Side-chain changes in a nanobody designed against a bacterial toxin

The target is a toxin from Gammaproteobacteria, possibly one domain of a larger protein. Its binding site combines a largely hydrophobic N-terminal strand with helical surfaces where nonpolar side chains lie among many arginines and lysines.

Target sequence: MSLFLISRAARGDLKNIAAYTQKTWGTEQRRSYIKELDRTFLFLAENPMSGTPCDYIISGLKKHRHESHTIFYENKDNSIFIVRVLHKSMDTESQLEKP

Starting nanobody (VHH): DVQLVESGGGLVQAGGSLRLSCAASGFTFDDYYMFWGRQAPGKGREWVSGIMFLIDRTIYASSVKGRFTISRDNAKNTLYLQMNNLKPEDTALYYCAREVDSDTTPLVYWGQGTQVTVSS

This is the structural model for those sequences.
Amino acid sequence: MSLFLISRAARGDLKNIAAYTQKTWGTEQRRSYIKELDRTFLFLAENPMSGTPCDYIISGLKKHRHESHTIFYENKDNSIFIVRVLHKSMDTESQLEKP
Amino acid sequence: DVQLVESGGGLVQAGGSLRLSCAASGFTFDDYYMFWGRQAPGKGREWVSGIMFLIDRTIYASSVKGRFTISRDNAKNTLYLQMNNLKPEDTALYYCAREVDSDTTPLVYWGQGTQVTVSS
Repeated sequence: MSLFLISRAARGDLKNIAAYTQKTWGTEQRRSYIKELDRTFLFLAENPMSGTPCDYIISGLKKHRHESHTIFYENKDNSIFIVRVLHKSMDTESQLEKP
Repeated sequence: DVQLVESGGGLVQAGGSLRLSCAASGFTFDDYYMFWGRQAPGKGREWVSGIMFLIDRTIYASSVKGRFTISRDNAKNTLYLQMNNLKPEDTALYYCAREVDSDTTPLVYWGQGTQVTVSS
């Protein structure tokens, strides 16, 4: 069984997305969007090679777009590690630089 | 300090039920994915079930789906695992778990475990 784990930064990203989505579109849209992101994490855990390689940022990093956000993750043996969940308008390299 | 203390294990006949509890302290419980894992004698530790922190989304290993139910009570800082229709192959030490706060390393804090023994 594949599992995903979430980095400290990605946990913050999800909390921020939830807050923004609720403020902008209301509670039902917040719940729906977070649920869709969670389903996508499960999909990536089961299909870890489906993302686009981003080795030029961090060796072994992959990305997958979901709506307005890009999920950055690494494949870690028996699971994936969600590194960041960034809005498509954000400066990817500055957000993913070494801590 | 992060502490995870499991309870509710015991000896049960095949087909029976048990409810495990995990009392959590030392962190903001609501902010974390929480998991149950288990380890049978002579086997590696396996993931059993997880529950998301932002929505009430649960996921299960295929071997327990339909029989086990994970839940959490954020007011009591407690994680639960309801185990129904238990089988001898469910015999294991059951652990509560939380992710370590890390940007680089996917490590997990584990509790001490509670023993579940299912007799035929």

All structures and binding effects described here are computed predictions, and none comes from an experiment. Numbering runs sequentially along each chain and follows no antibody scheme. Toxin residues are marked "target"; all others belong to the nanobody.

In the starting model, Y33 and F35 of CDR1, framework W47, and P106 and V108 of CDR3 cover the target's N-terminal segment. CDR2 lies against the helices, while D31, D101 and D103 pair with target K15, R11 and R8, respectively. Each variant is made from and compared with the parent, the best design up to that point.

Y33F, in CDR1, leaves predicted affinity about the same. The tyrosine rests against target F4 and I6, whereas phenylalanine touches only the former. Y32 also loses its hydrogen bond to target R11, and F35 its contact with target L3. The hydroxyl appears dispensable here, but removing it offers no advantage, so Y33 stays.

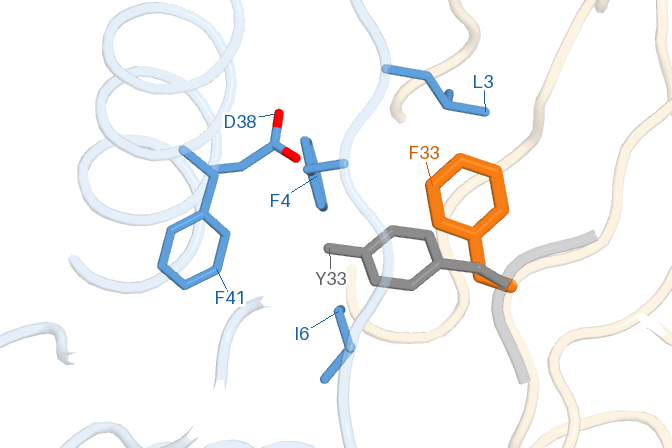
Y33F is shown with the old side chain in gray, the new one in orange, and target L3, F4, I6, D38 and F41 in blue. Each close-up shows one of several predicted models, with close polar atoms joined by dashes; some don't hold up in repeat predictions, and the text doesn't count them.

D101Y, in CDR3, scores level with the parent and is not adopted. A salt bridge to target R11 gives way to packing against target I6, R8 and R11 and a backbone hydrogen bond to target R8. Y32 disengages from target R11, while D31 gains a salt bridge to it. The new interactions may roughly repay those lost.

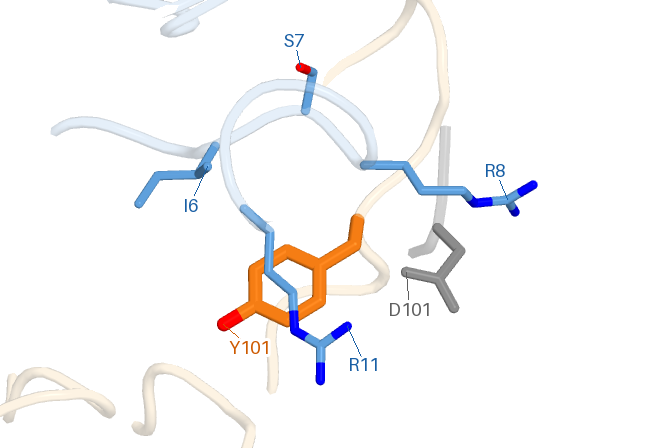
D101Y is shown beside target I6, S7, R8 and R11.

F53W, in CDR2, is predicted to weaken binding, and F53 is retained. The phenylalanine lies against target R11 and L14. The larger indole may not fit there, but the variant cannot be placed reliably on the target, so no contacts confirm this.

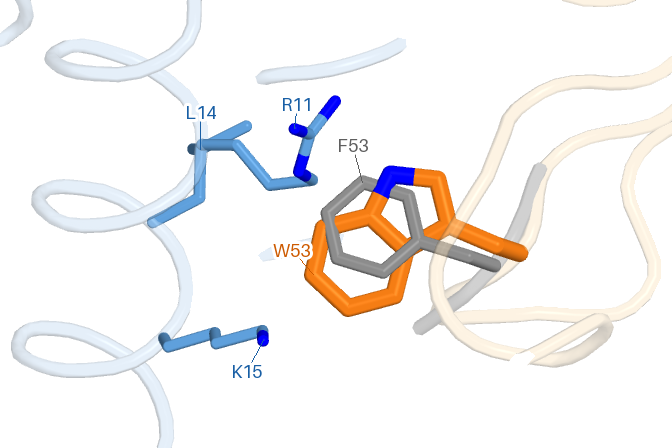
F53W is shown with target R11, L14 and K15.

D103Y/T105S, in CDR3, scores below the parent and is set aside. D103 forms a salt bridge with target R8 and a hydrogen bond to the backbone of target A9, while T105 only grazes target F81. Replacing the more engaged aspartate is a plausible cause, although the variant's binding geometry is uncertain and this comparison does not separate the changes.

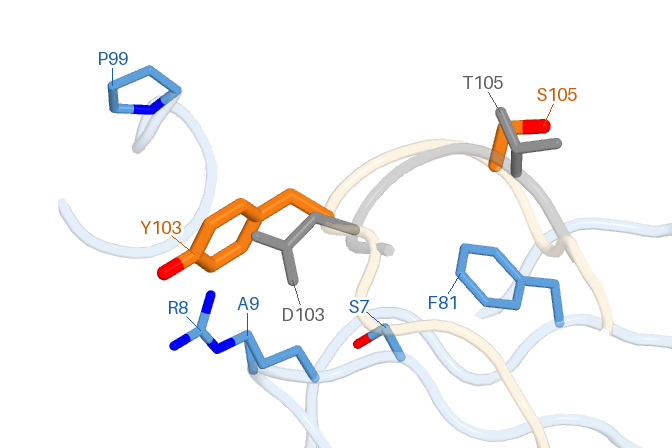
D103Y/T105S is shown near target R8, A9, F81 and P99.

With D31E, in CDR1, predicted affinity is essentially unchanged. Either acid forms a salt bridge with target K15, suggesting that this pairing tolerates an extra methylene. The Y32 hydrogen bond to target R11 and the F53 contact with target L14 disappear without evident cost. The parent keeps D31.

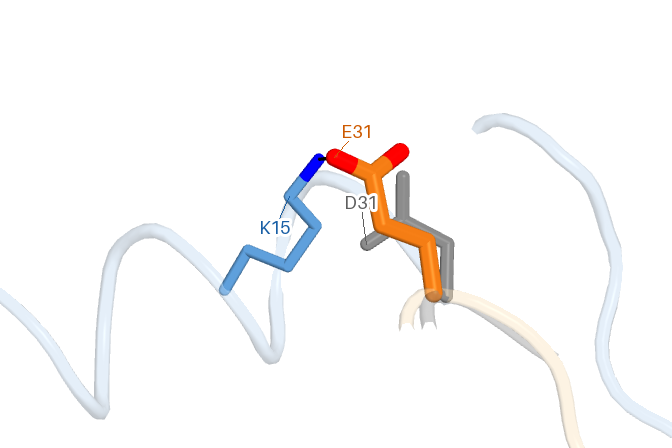
D31E is shown next to target K15.

R57E, in CDR2, is predicted to strengthen binding greatly. The arginine forms a salt bridge with target D38 but brings its positive charge close to target R39. Glutamate pairs with target R39 instead and lies along target K35 and D38, while I55 gains contact with target R31. Relief of repulsion on this mostly basic helix probably contributes to the gain. This variant becomes the parent.

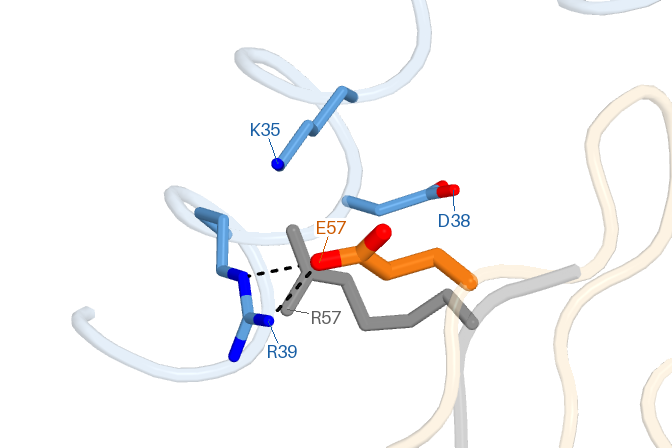
R57E is shown with target K35, D38 and R39.

D103L, in CDR3, is expected neither to help nor to hurt. In this parent, the aspartate hydrogen-bonds to the backbone of target R8 and A9 and rests against target R8 and P99. Leucine gives up the hydrogen bonds but preserves the packing, which suggests that fit can matter as much as charge here. The change is not carried forward.

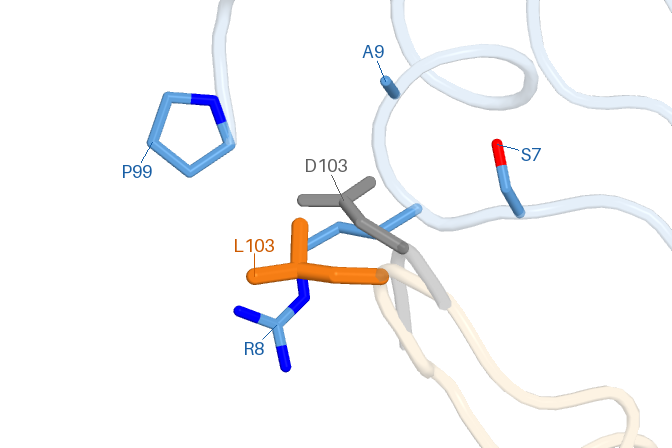
D103L is shown beside target S7, R8, A9 and P99.

With L54F, in CDR2, predicted affinity falls. Leucine sits among target L14, K15, A18 and I34, but phenylalanine reaches only target K15 and A18. Neighboring M52 and I55 also lose contacts, although E57 gains a salt bridge with target R31. The rigid ring seems to fit between the helices less well than a branched aliphatic chain, and L54 stays.

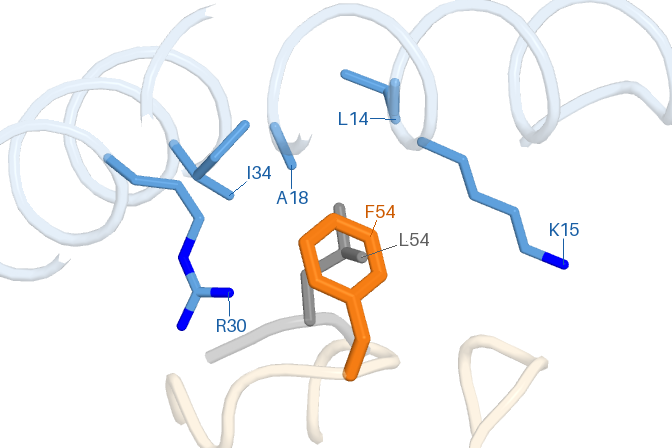
L54F is shown among target L14, K15, A18, R30 and I34.

D101G/S102R, in CDR3, is expected to hurt binding and is not kept. Glycine lacks the aspartate's salt bridge to target R11. A backbone hydrogen bond with target R8 shifts from position 102 to 101, and the new arginine merely brushes target S7, R8 and F81. Lost side-chain contact, a more flexible loop or added positive charge near target R8 could each contribute.

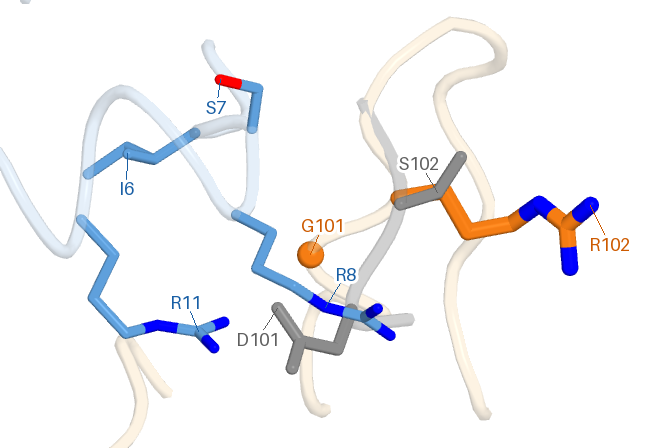
D101G/S102R is shown with target I6, S7, R8 and R11.

Y32L, in CDR1, scores far below the parent, so Y32 remains. Tyrosine both packs against and hydrogen-bonds to target R11, whereas leucine makes no persistent target contact. L54 and I55 also lose some helix contacts, despite gains elsewhere. Since earlier variants shed the hydrogen bond without penalty, the ring may be the more important feature. D101Y tolerates losing the Y32 packing too, but it places another tyrosine on target R11.

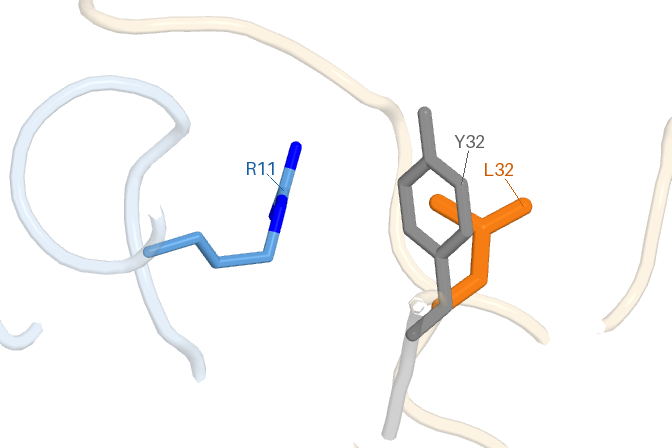
Y32L is shown next to target R11.

With I55S/E57F, in CDR2, predicted affinity rises. Serine keeps the isoleucine's contacts with target I34 and K35, loses target R31, and adds a hydrogen bond to target D38. Phenylalanine forgoes the salt bridge to target R39 but still covers target K35, D38 and R39 and extends to target L42. The gain could reflect the hydrogen bond, the broader nonpolar packing or both. The two changes enter the parent together.

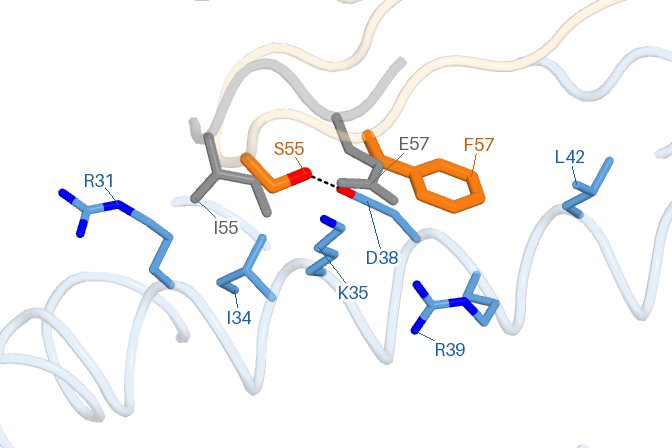
I55S/E57F is shown with target R31, I34, K35, D38, R39 and L42.

F35V/T104Q is predicted to weaken binding severely, and neither change is retained. In the parent, F35 of CDR1 rests on target L5, while T104 of CDR3 makes only glancing contact with target K76 and F81. The variant yields no dependable model of the complex. Valine may be too short to cover the strand, but an effect of the glutamine cannot be excluded.

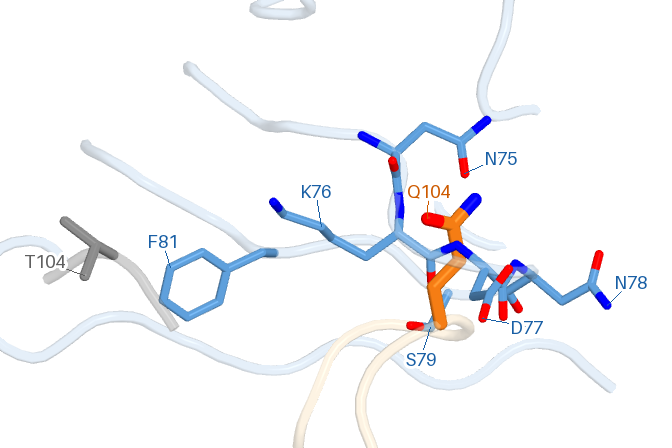
T104Q is shown near target K76 and F81, with the variant superimposed on the parent's pose.

E99A, in CDR3, scores above the parent and replaces it. Glutamate lies against target L5 and I6 and hydrogen-bonds to the latter's backbone, whereas alanine scarcely reaches either. The contacts alone do not explain the improvement. One possibility is that burying a carboxylate beside a hydrophobic strand costs more than its interactions return.

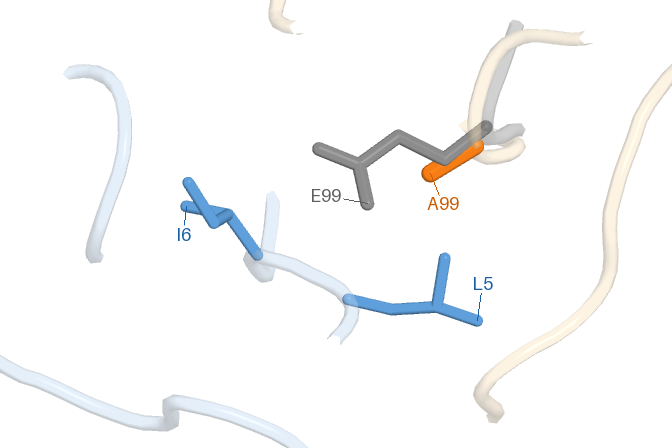
E99A is shown beside target L5 and I6.

With D101S, in CDR3, predicted affinity falls sharply, and D101 stays. Aspartate packs against target R8 and forms a salt bridge with target R11, while serine keeps only a marginal contact with target R8. Taken with the neutral D101Y result in an earlier parent, this suggests that the position needs either the charge or enough bulk to engage these arginines.

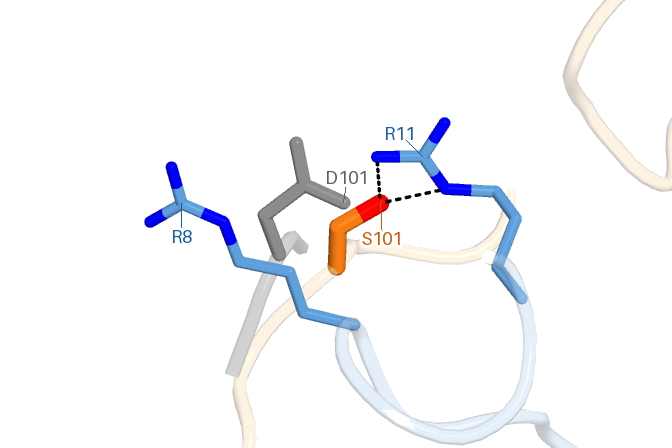
D101S is shown with target R8 and R11.

D103Y, now made alone, is expected to hurt binding greatly and is not adopted. Tyrosine touches only target P99, giving up the packing and salt bridge with target R8 and the hydrogen bond to target A9. L54 and V108 also lose contacts. Because the tolerated leucine stays against target R8, the likelier problem is that the large ring cannot occupy the same place, rather than loss of charge alone.

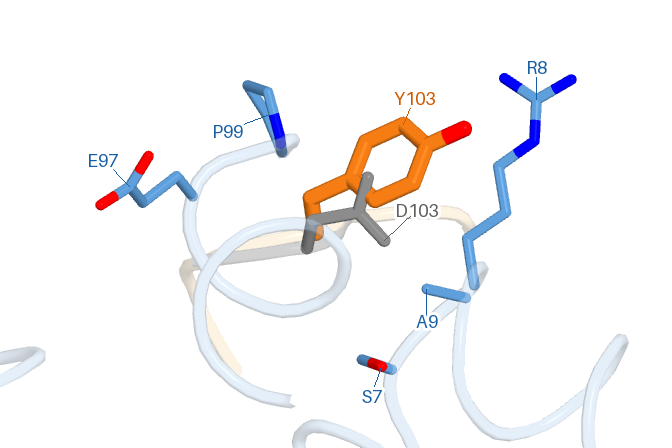
D103Y is shown near target S7, R8, A9, E97 and P99.

M52S, in CDR2, makes no clear difference to predicted binding. Methionine lies against target F4, I6 and D38. Serine instead hydrogen-bonds to target D38, as Y33 now also does. These polar contacts may offset the lost packing, and the parent keeps M52.

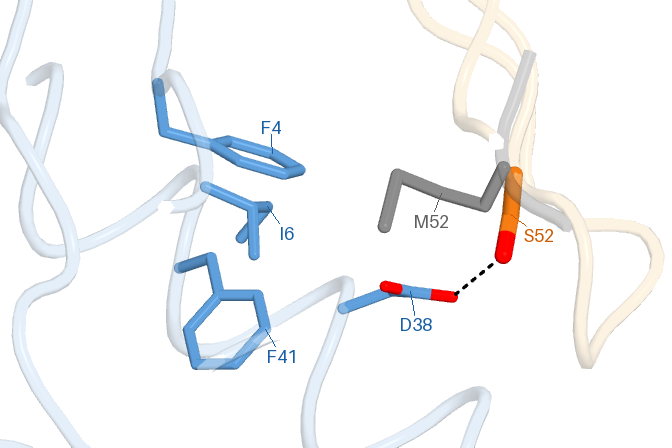
M52S is shown with target F4, I6, D38 and F41.

The best design of the series carries I55S/R57F/E99A relative to the starting nanobody. It scores far above the start, and its interface is modelled with confidence.

Final sequence: DVQLVESGGGLVQAGGSLRLSCAASGFTFDDYYMFWGRQAPGKGREWVSGIMFLSDFTIYASSVKGRFTISRDNAKNTLYLQMNNLKPEDTALYYCARAVDSDTTPLVYWGQGTQVTVSS

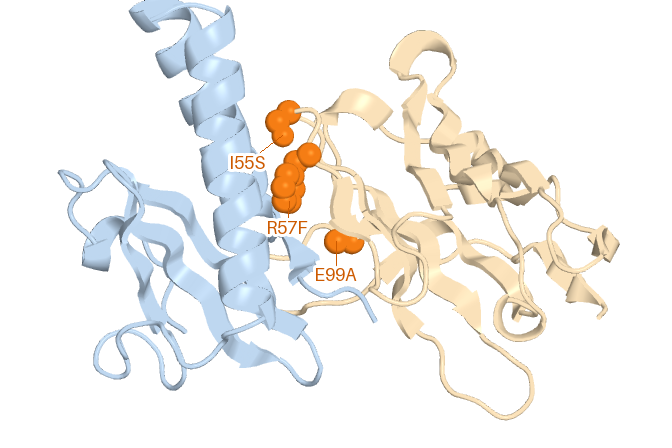
The final complex is shown with the target in pale blue, the nanobody in pale orange, and the changed side chains S55, F57 and A99 as orange spheres.

Along the target's N-terminal segment, the predictions favor aromatic and nonpolar cover, supplied by Y33, F35, W47 and V108, with alanine preferred to glutamate at position 99. Against the helices, they favor F53, L54 and the S55/F57 pair, which combines a hydrogen bond to target D38 with packing out to target L42. Glutamate also serves far better than arginine at position 57, consistent with keeping positive charge away from target R39. In the final model, D31 and D56 add salt bridges to the basic helical surface.

Around target R8 and R11, the predictions favor tyrosine at position 32 and side chains at 101 and 103 that stay engaged with the arginines. Aspartate suits both, with tyrosine tolerated at 101 and leucine at 103. The changes at 31, 33 and 52 have little predicted effect. The predictions argue against larger aromatics at 53 and 54, leucine at 32, a small uncharged residue at 101, tyrosine at 103, and the F35V/T104Q combination.